The site treated here, on a CopC domain-containing protein from Paludibacterium, poses a mixed chemical problem. A small greasy patch on a helix lies beside strands and loops that carry several positive charges, so a binder has to bury nonpolar surface while also answering charge. The binder is a nanobody, and the steps below follow substitutions made in it one after another, each judged against the best sequence so far, called the parent sequence. Complex structures were predicted, and effects on binding were read from the scores of those modelled interfaces; nothing was measured.

Target sequence: MPRVPLRQLFGAILLLIAHQTVWAHAHPATMVPAANAAVAAPHEVQMRFTEQLEPALSSIEVSDAQGKKVAGSPSAVDSAAPDTMRRPLPTLATGRYTVKWVAVAKDGHRTHGSYTFNVQ
Starting nanobody: QVQLQESGGGSVQPGGSLTLSCAASGYTSYIKAAGWFRQAPGKENEGVAAIKFSDGITTYADSVKGRFTISRDNAKDTVYLRMNSLKPEDTAIYYCASLIEGPDGDDVKLYWGQGTQVTVSS

The two are predicted to dock like this:
């Protein structure tokens, strides 16, 4: 009778569990401006995520090339589209900008990341 | 090391009230936001209420609107959940969660308490 090693069966179970936890996290689906885009000075950063967000625990911050946070109103989750978060912007000078985001899904899972765009 | 400690859980009859507290310690910068999540037996974790510290904006799950109030003590790192008109479906373990900026300023982490049981039954 062929023997199946216990480690091979255990490994398959761990892989299935890991796949389930990945599906529970909010990830960026769209970004306006897009990552690495060169654009005219936008009036906001808009991000749509793969899950609905907890508004008080989710945020977008924008920094200039020197690392200084851009002034303006804080980000907010769109009440009519709870997977979408917007960060209003003042008039931006030409240069590179870094977007840092934190997304907390309704079930409490947290993700975060960053990307850049350029203002012409 | 960051710790969140919930207190104020217990058993009450339907229609009763409880206030949960969450005290934060062991951090070196500031709390950006805090909230309460709950998990009933056999159910997924769900957000109940949250508050953003910068502007005081609050959010609530539809199931608790008008009955629950989240607040903070301005002088302390303590967050409260006042729960009124409690129903049997509010029975769950309630978890405090806090977004805290790390000492480097670039790392914002979500920290969790160990949970406090709320039981609503006749």
């Amino acid at each position: 009778m062929p023997r199946v090693p216990l480690r091979q069966l255990f490994g398959a179970i761990l892989l299935l569990i890991a796949h389930q936890t990945v599906w529970a996290h909010a990830h960026p689906a769209t970004m306006v401006p897009a990552a690495n885009a060169a654009v005219a000075a936008p009036h906001e950063v808009q991000m749509r995520f793969t899950e609905q967000l907890e508004p008080a625990l989710s945020s977008i911050e924008v920094s200039d090339a020197q690392g200084k946070k851009v002034a303006g109103s804080p980000s907010a989750v769109d009440s009519a589209a709870p997977d979408t978060m917007r960060r209003p912007l003042p008039t931006l000078a030409t240069g590179r900008y870094t977007v840092k985001w934190v997304a907390v899904a309704k079930d409490g899972h947290r993700t975060h990341g960053s990307y850049t765009f350029n203002v012409q | 090391q960051v710790q969140l400690q919930e207190s104020g859980g217990g058993s009450v009859q339907p229609g009763g009230s409880l206030t949960l507290s969450c005290a934060a310690s062991g951090y070196t910068s500031y709390i950006k936001a805090a909230g309460w999540f709950r998990q009933a037996p056999g159910k997924e974790n769900e957000g109940v209420a949250a508050i953003k510290f910068s502007d005081g904006i609050t959010t609530y799950a539809d199931s608790v609107k008008g009955r629950f109030t989240i607040s903070r003590d301005n002088a302390k790192d303590t967050v409260y959940l006042r729960m009124n008109s409690l129903k049997p479906e509010d029975t769950a373990i309630y978890y405090c969660a806090s977004l805290i900026e790390g000492p480097d300023g670039d790392d914002v982490k979500l920290y969790w308490g160990q949970g406090t049981q709320v039981t609503v039954s006749s």

Residues are numbered sequentially along each chain, not by an antibody scheme. On the target, P55, A56 and L57 form the greasy helical patch, V102 and V104 add nonpolar strand surface, and K100, K106 and R110 supply positive charge. In the starting model, the nanobody's framework residue F37 packed on L57, D107 and G108, and W112 packed on G108. The side chain of N45 hydrogen-bonded to the backbone of D107, and G47 paired with K106 backbone to backbone. The CDRs supplied the rest of the contacts.

Step 1: A34P + K52H

Together, A34P in CDR1 and K52H in CDR2 came out far behind the parent sequence in the prediction. K52 had packed on target A56 and hydrogen-bonded through its side chain to the backbone of S75, while A34 only grazed L57. With both substitutions the model no longer settled on a reliable placement, so no new contacts can be read. Histidine is shorter than lysine and mostly uncharged, which may have cost the reach to S75, but A34P could equally be responsible. The parent sequence was unchanged.

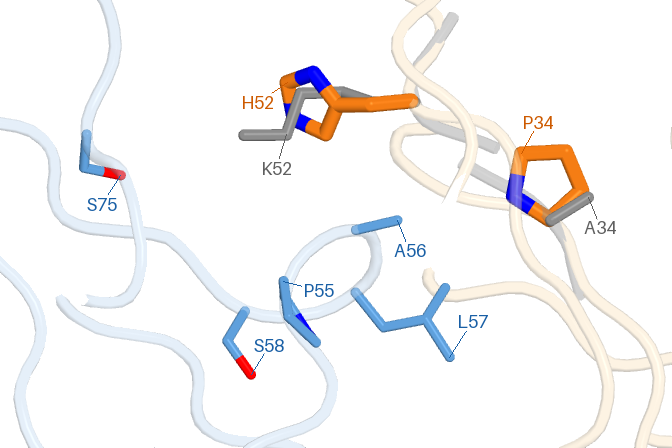
K52H and A34P laid onto the earlier pose, with the old side chains gray, the new ones orange and target residues P55, A56, L57, S58 and S75 blue. Here and below, any dashes link polar atoms that lie close in one sampled model; only those that persist from model to model count as bonds in the text.

Step 2: I100V + L110F

The predicted effect of this CDR3 pair was strongly negative. L110 had packed on target V104 and R110, whereas I100 had no steady contact with the target. The position of the complex became uncertain once both were replaced. Phenylalanine is bulkier and more rigid than leucine and may have fitted poorly beside V104, although the pair does not separate its effect from that of I100V. Neither substitution was kept.

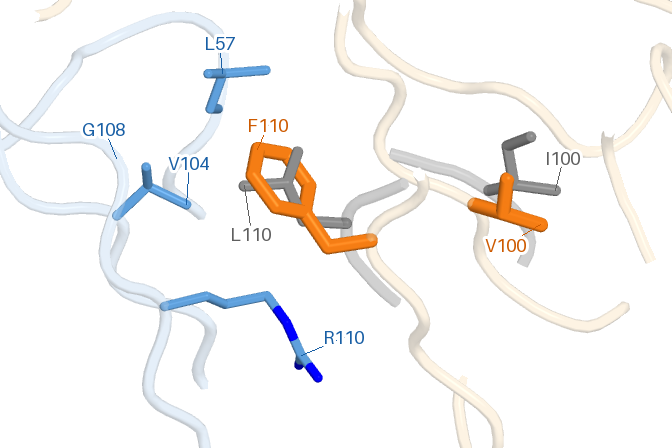
L110F and I100V, with target residues L57, V104, G108 and R110.

Step 3: A34T + T59G

A34T and T59G were computed to be highly unfavorable in combination. T59, in CDR2, had packed on target P55, and A34 had made only a marginal contact with L57. The variant gave no trustworthy pose. Glycine has no side chain to set against P55, a plausible loss, but the share owed to A34T is unknown. The parent sequence stood.

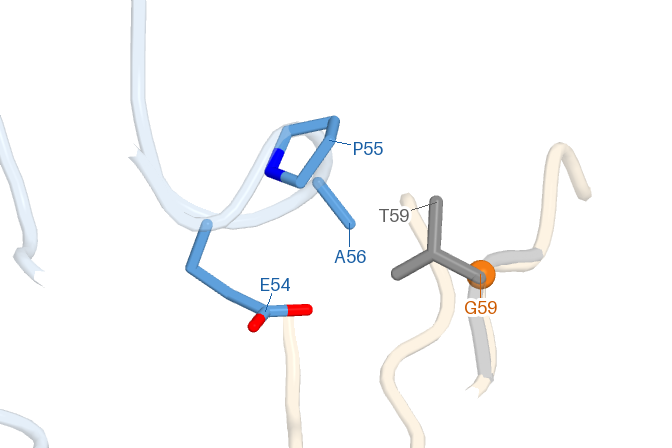
T59G laid onto the earlier pose, with target residues E54, P55 and A56.

Step 4: I51N + L110A

This pair, too, fell far behind the parent sequence in the prediction. L110 again gave up its packing on V104 and R110, this time to a much smaller side chain, and I51 in CDR2, which had only brushed A56, became polar. The modelled complex lost its definition. Alanine offers less nonpolar surface to V104, which may have mattered, yet I51N was present as well and cannot be excluded. The parent sequence was retained.

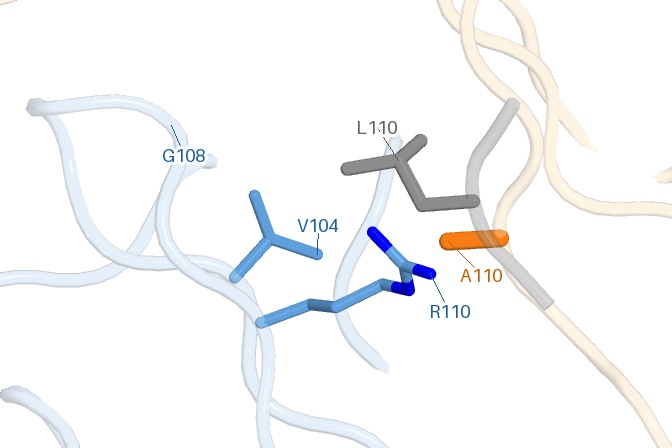
L110A, with target residues V104, G108 and R110.

Step 5: I57F + T59W

Two aromatic side chains entered CDR2, and the predicted effect was strongly negative. T59 had rested against P55; I57 had no steady contact with the target. No dependable arrangement emerged for the new residues. Tryptophan is far larger than threonine and may have crowded the surface around P55, though I57F could have contributed. Both were dropped.

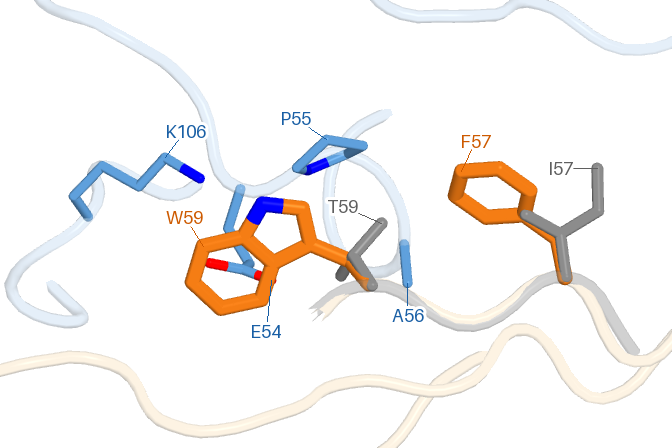
T59W and I57F laid onto the earlier pose, with target residues E54, P55, A56 and K106.

Step 6: A34E + D106M

A34E and D106M were computed to be very unfavorable as a pair. D106, in CDR3, had formed a salt bridge with target K100, and A34 had sat lightly against L57. The prediction could not place the variant with confidence. Methionine carries no charge and cannot replace that salt bridge, a likely part of the loss, but A34E also put a charge near nonpolar L57, and the two effects were not separated. The parent sequence remained as it was.

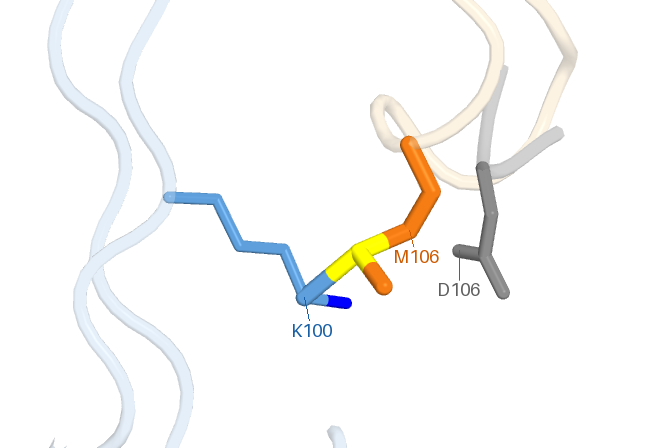
D106M, with target residue K100.

Step 7: T59Y + L110M

T59Y and L110M came out ahead of the parent sequence in the prediction and were carried forward together. Y59 packed on both P55 and A56, where T59 had reached only P55. M110 kept the contacts of L110 with V104 and R110. The broader aromatic surface of tyrosine may have helped on the greasy patch, but the gain belongs to the pair, and L110M may have supplied some or all of it.

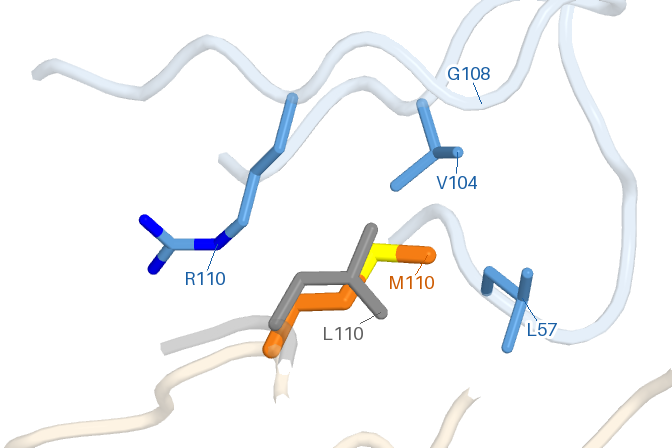
L110M, with target residues L57, V104, G108 and R110.

Step 8: A33Y + K109W

Set against the new parent sequence, A33Y in CDR1 and K109W in CDR3 had a strongly negative predicted effect. A33 had packed on target A56, and K109 had touched R110 only lightly. The variant had no well-defined pose. A large tyrosine in place of alanine could have crowded A56, but this pair alone cannot show which substitution did the damage. Neither was kept.

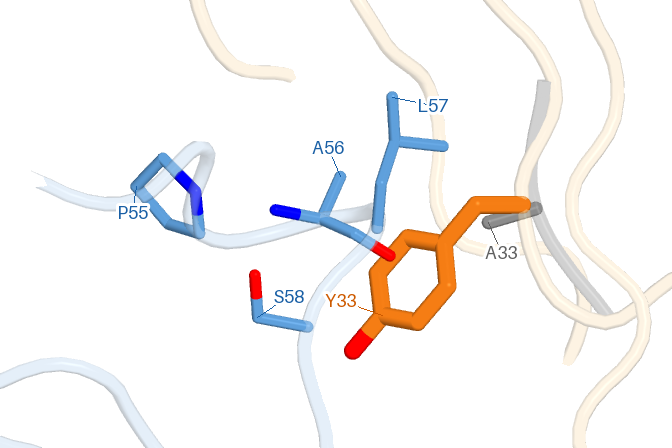
A33Y laid onto the earlier pose, with target residues P55, A56, L57 and S58.

Step 9: K109W

Alone, K109W was still computed to be highly unfavorable, so it was enough by itself to cause a large loss; the part played by A33Y in the previous step stays open. K109 had made only a slight contact with R110, and the model of the variant was again unreliable. So small a contact does not explain so large an effect. The bulk of tryptophan is one possible cause. The parent sequence kept its lysine.

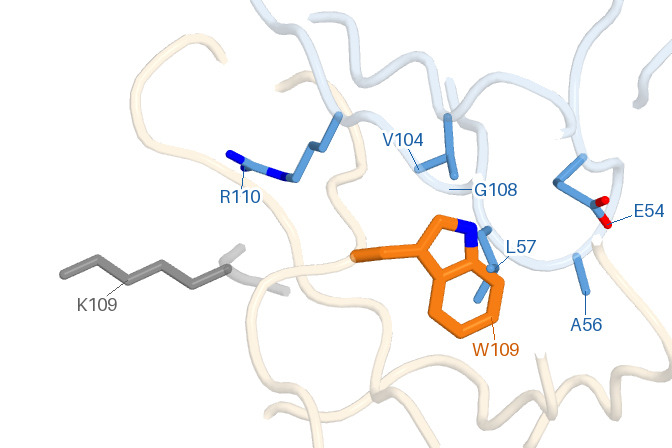
K109W laid onto the earlier pose, with target residues E54, A56, L57, V104, G108 and R110.

Step 10: G102N

G102N, in CDR3, was computed to be neutral, level with the parent sequence. Neither the glycine nor the asparagine had a steady contact with the target, which fits the absence of any clear effect. The substitution was not carried forward.

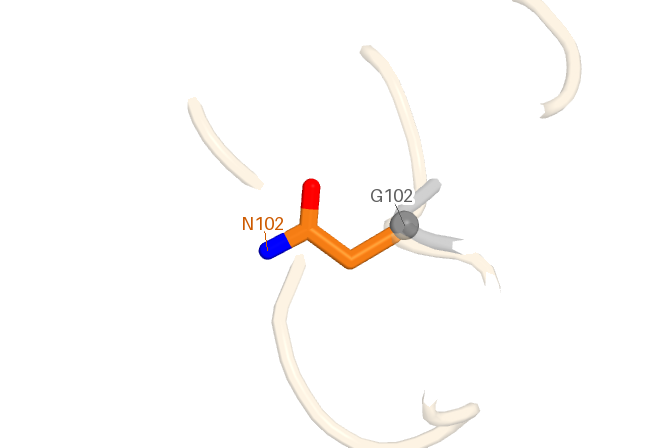
G102N, with no target residue close enough to be drawn.

Step 11: Y59F + L99F

Y59F and L99F together came out far behind in the prediction. Y59 had packed on P55 and A56, and L99, in CDR3, on L57. Confidence in the pose was lost. Y59F removes only a hydroxyl group, while L99F exchanges a compact side chain for a bulky ring; the latter may have been the more disruptive, but the contacts do not settle it. The parent sequence held.

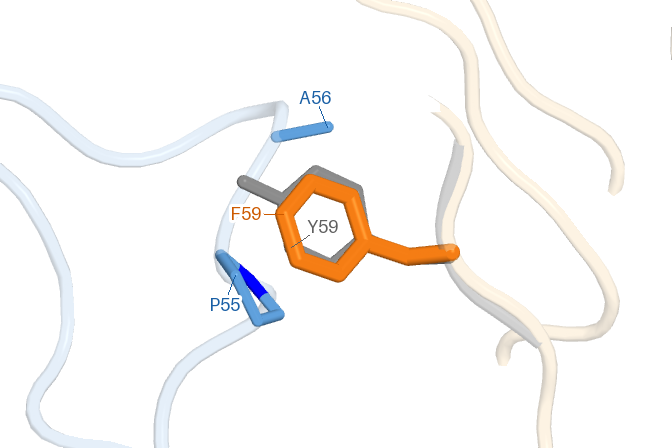
Y59F laid onto the earlier pose, with target residues P55 and A56.

Step 12: V108E

The predicted effect of V108E, in CDR3, was close to nil. Residue 108 hydrogen-bonded to target R110 through its own backbone, and E108 preserved that bond. Elsewhere, a salt bridge between the nanobody's E101 and target K69 disappeared. Because the bond at 108 does not come from the side chain, it could plausibly survive the exchange. Valine stayed in the parent sequence.

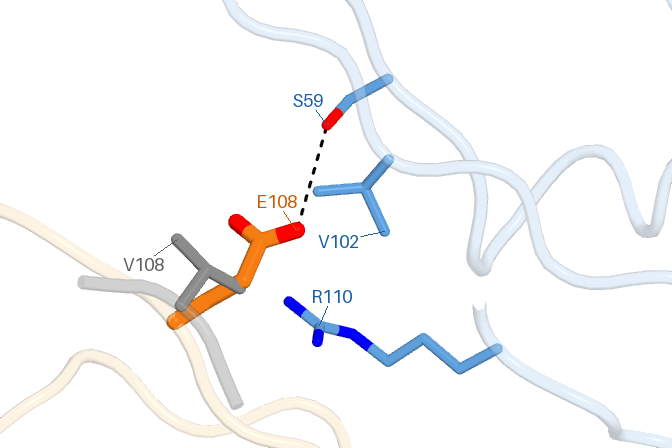
V108E, with target residues S59, V102 and R110.

Step 13: K52R

K52R was computed to be favorable on its own and joined the parent sequence. R52 reproduced what K52 had done, packing on A56 and hydrogen-bonding through its side chain to the backbone of S75. In addition, the nanobody's A50 now packed on L57. Arginine keeps the length and positive charge of lysine, which probably let it preserve both contacts; why it did better is less clear.

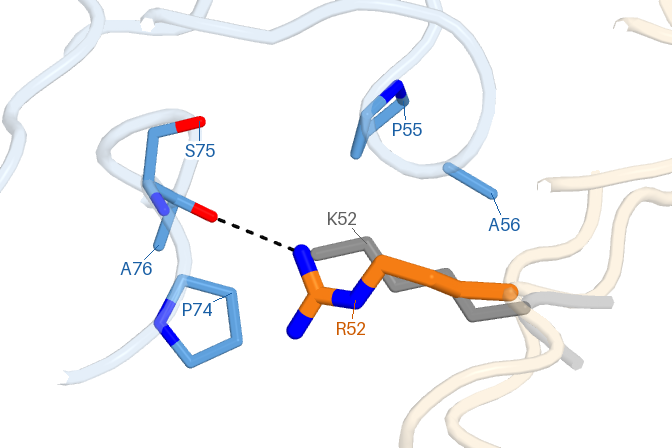
K52R, with target residues P55, A56, P74, S75 and A76.

Step 14: Y59T + I100T

This pair, which returned position 59 to its original threonine, came out ahead in the prediction and was carried forward. T59 packed on P55 alone, giving up A56, and residue 100 still had no steady contact with the target. Other contacts appeared: A33 packed on L57, and L99 on V102 and R110. The smaller threonine may have let the nanobody settle differently, but the gain cannot be divided between Y59T and I100T.

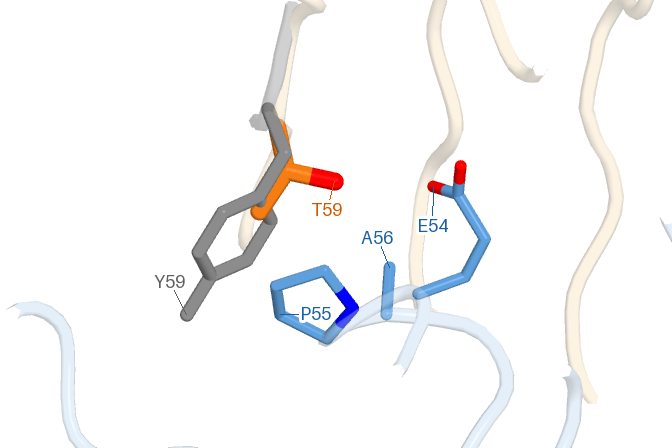
Y59T, with target residues E54, P55 and A56.

Step 15: A34M

A34M made no real difference in the prediction. M34, like A34, only skimmed L57, so the longer nonpolar side chain gained no firm contact there, in keeping with the flat result. Alanine was retained.

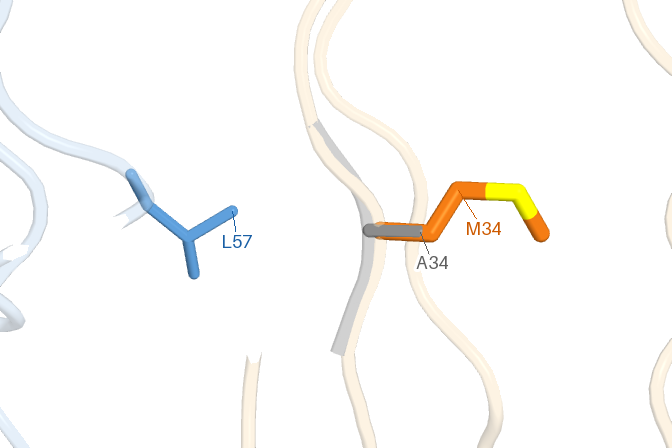
A34M, with target residue L57.

Step 16: D104V + G105A

D104V and G105A, neighbors in CDR3, were together computed to be about neutral. D104 had hydrogen-bonded to target K100 through its backbone, and G105 had lain at the edge of the same lysine; V104 and A105 had no steady contact. The lost bond was evidently not decisive in the prediction, though the contacts do not show what made up for it. The parent sequence was left unchanged.

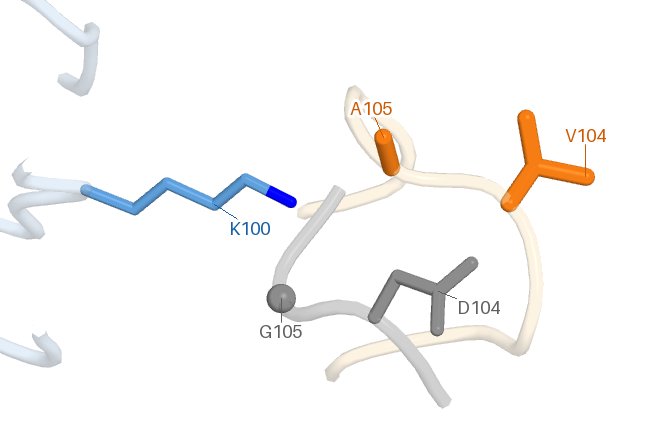
D104V and G105A, with the old binder laid onto the new pose and target residue K100.

The overall best was therefore the sequence reached in step 14. It differs from the starting nanobody by K52R, I100T and L110M, and it came out far ahead of it in the prediction, with a confidently modelled interface.

Final nanobody: QVQLQESGGGSVQPGGSLTLSCAASGYTSYIKAAGWFRQAPGKENEGVAAIRFSDGITTYADSVKGRFTISRDNAKDTVYLRMNSLKPEDTAIYYCASLTEGPDGDDVKMYWGQGTQVTVSS

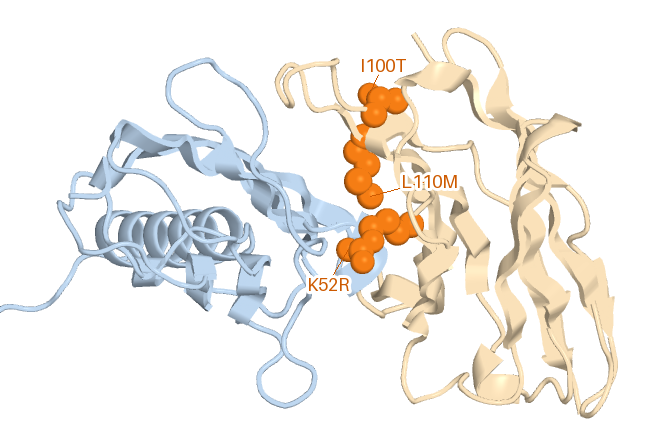
The whole final complex, target pale blue and binder pale orange, with the side chains that differ from the start as orange spheres.

What this target wants from a binder

The predictions favor a nonpolar center with charge at its edges. Against L57, the final model sets F37, A33 and A50. Against V102, V104 and the flank of R110, it sets L99, V108 and M110. At 110, methionine appeared in a favorable pair, while phenylalanine and alanine appeared in unfavorable ones, so a flexible, mid-sized nonpolar side chain is the safest reading.

Position 52 favors a long, positively charged side chain that can pack on A56 and reach the backbone of S75; arginine was better than lysine in a direct test. An acid at 106 is worth keeping opposite K100, although its loss was tested only alongside A34E. Threonine at 59 suits P55 in the final setting. Tyrosine also appeared in a favorable pair, whereas glycine, tryptophan and phenylalanine appeared only in unfavorable ones, so no simple rule of size holds there.

Tryptophan at 109 is the clearest thing to avoid, having been computed as strongly unfavorable alone. Position 34 accepted methionine without gain; proline, threonine and glutamate occurred there only in failing pairs, so caution is sensible. Positions 102 and 108, and the 104 and 105 pair, tolerated the substitutions tried and offer room for change, but no predicted gain so far. Finally, the framework's E44 sits near D107, a like charge that was never varied and may merit a test.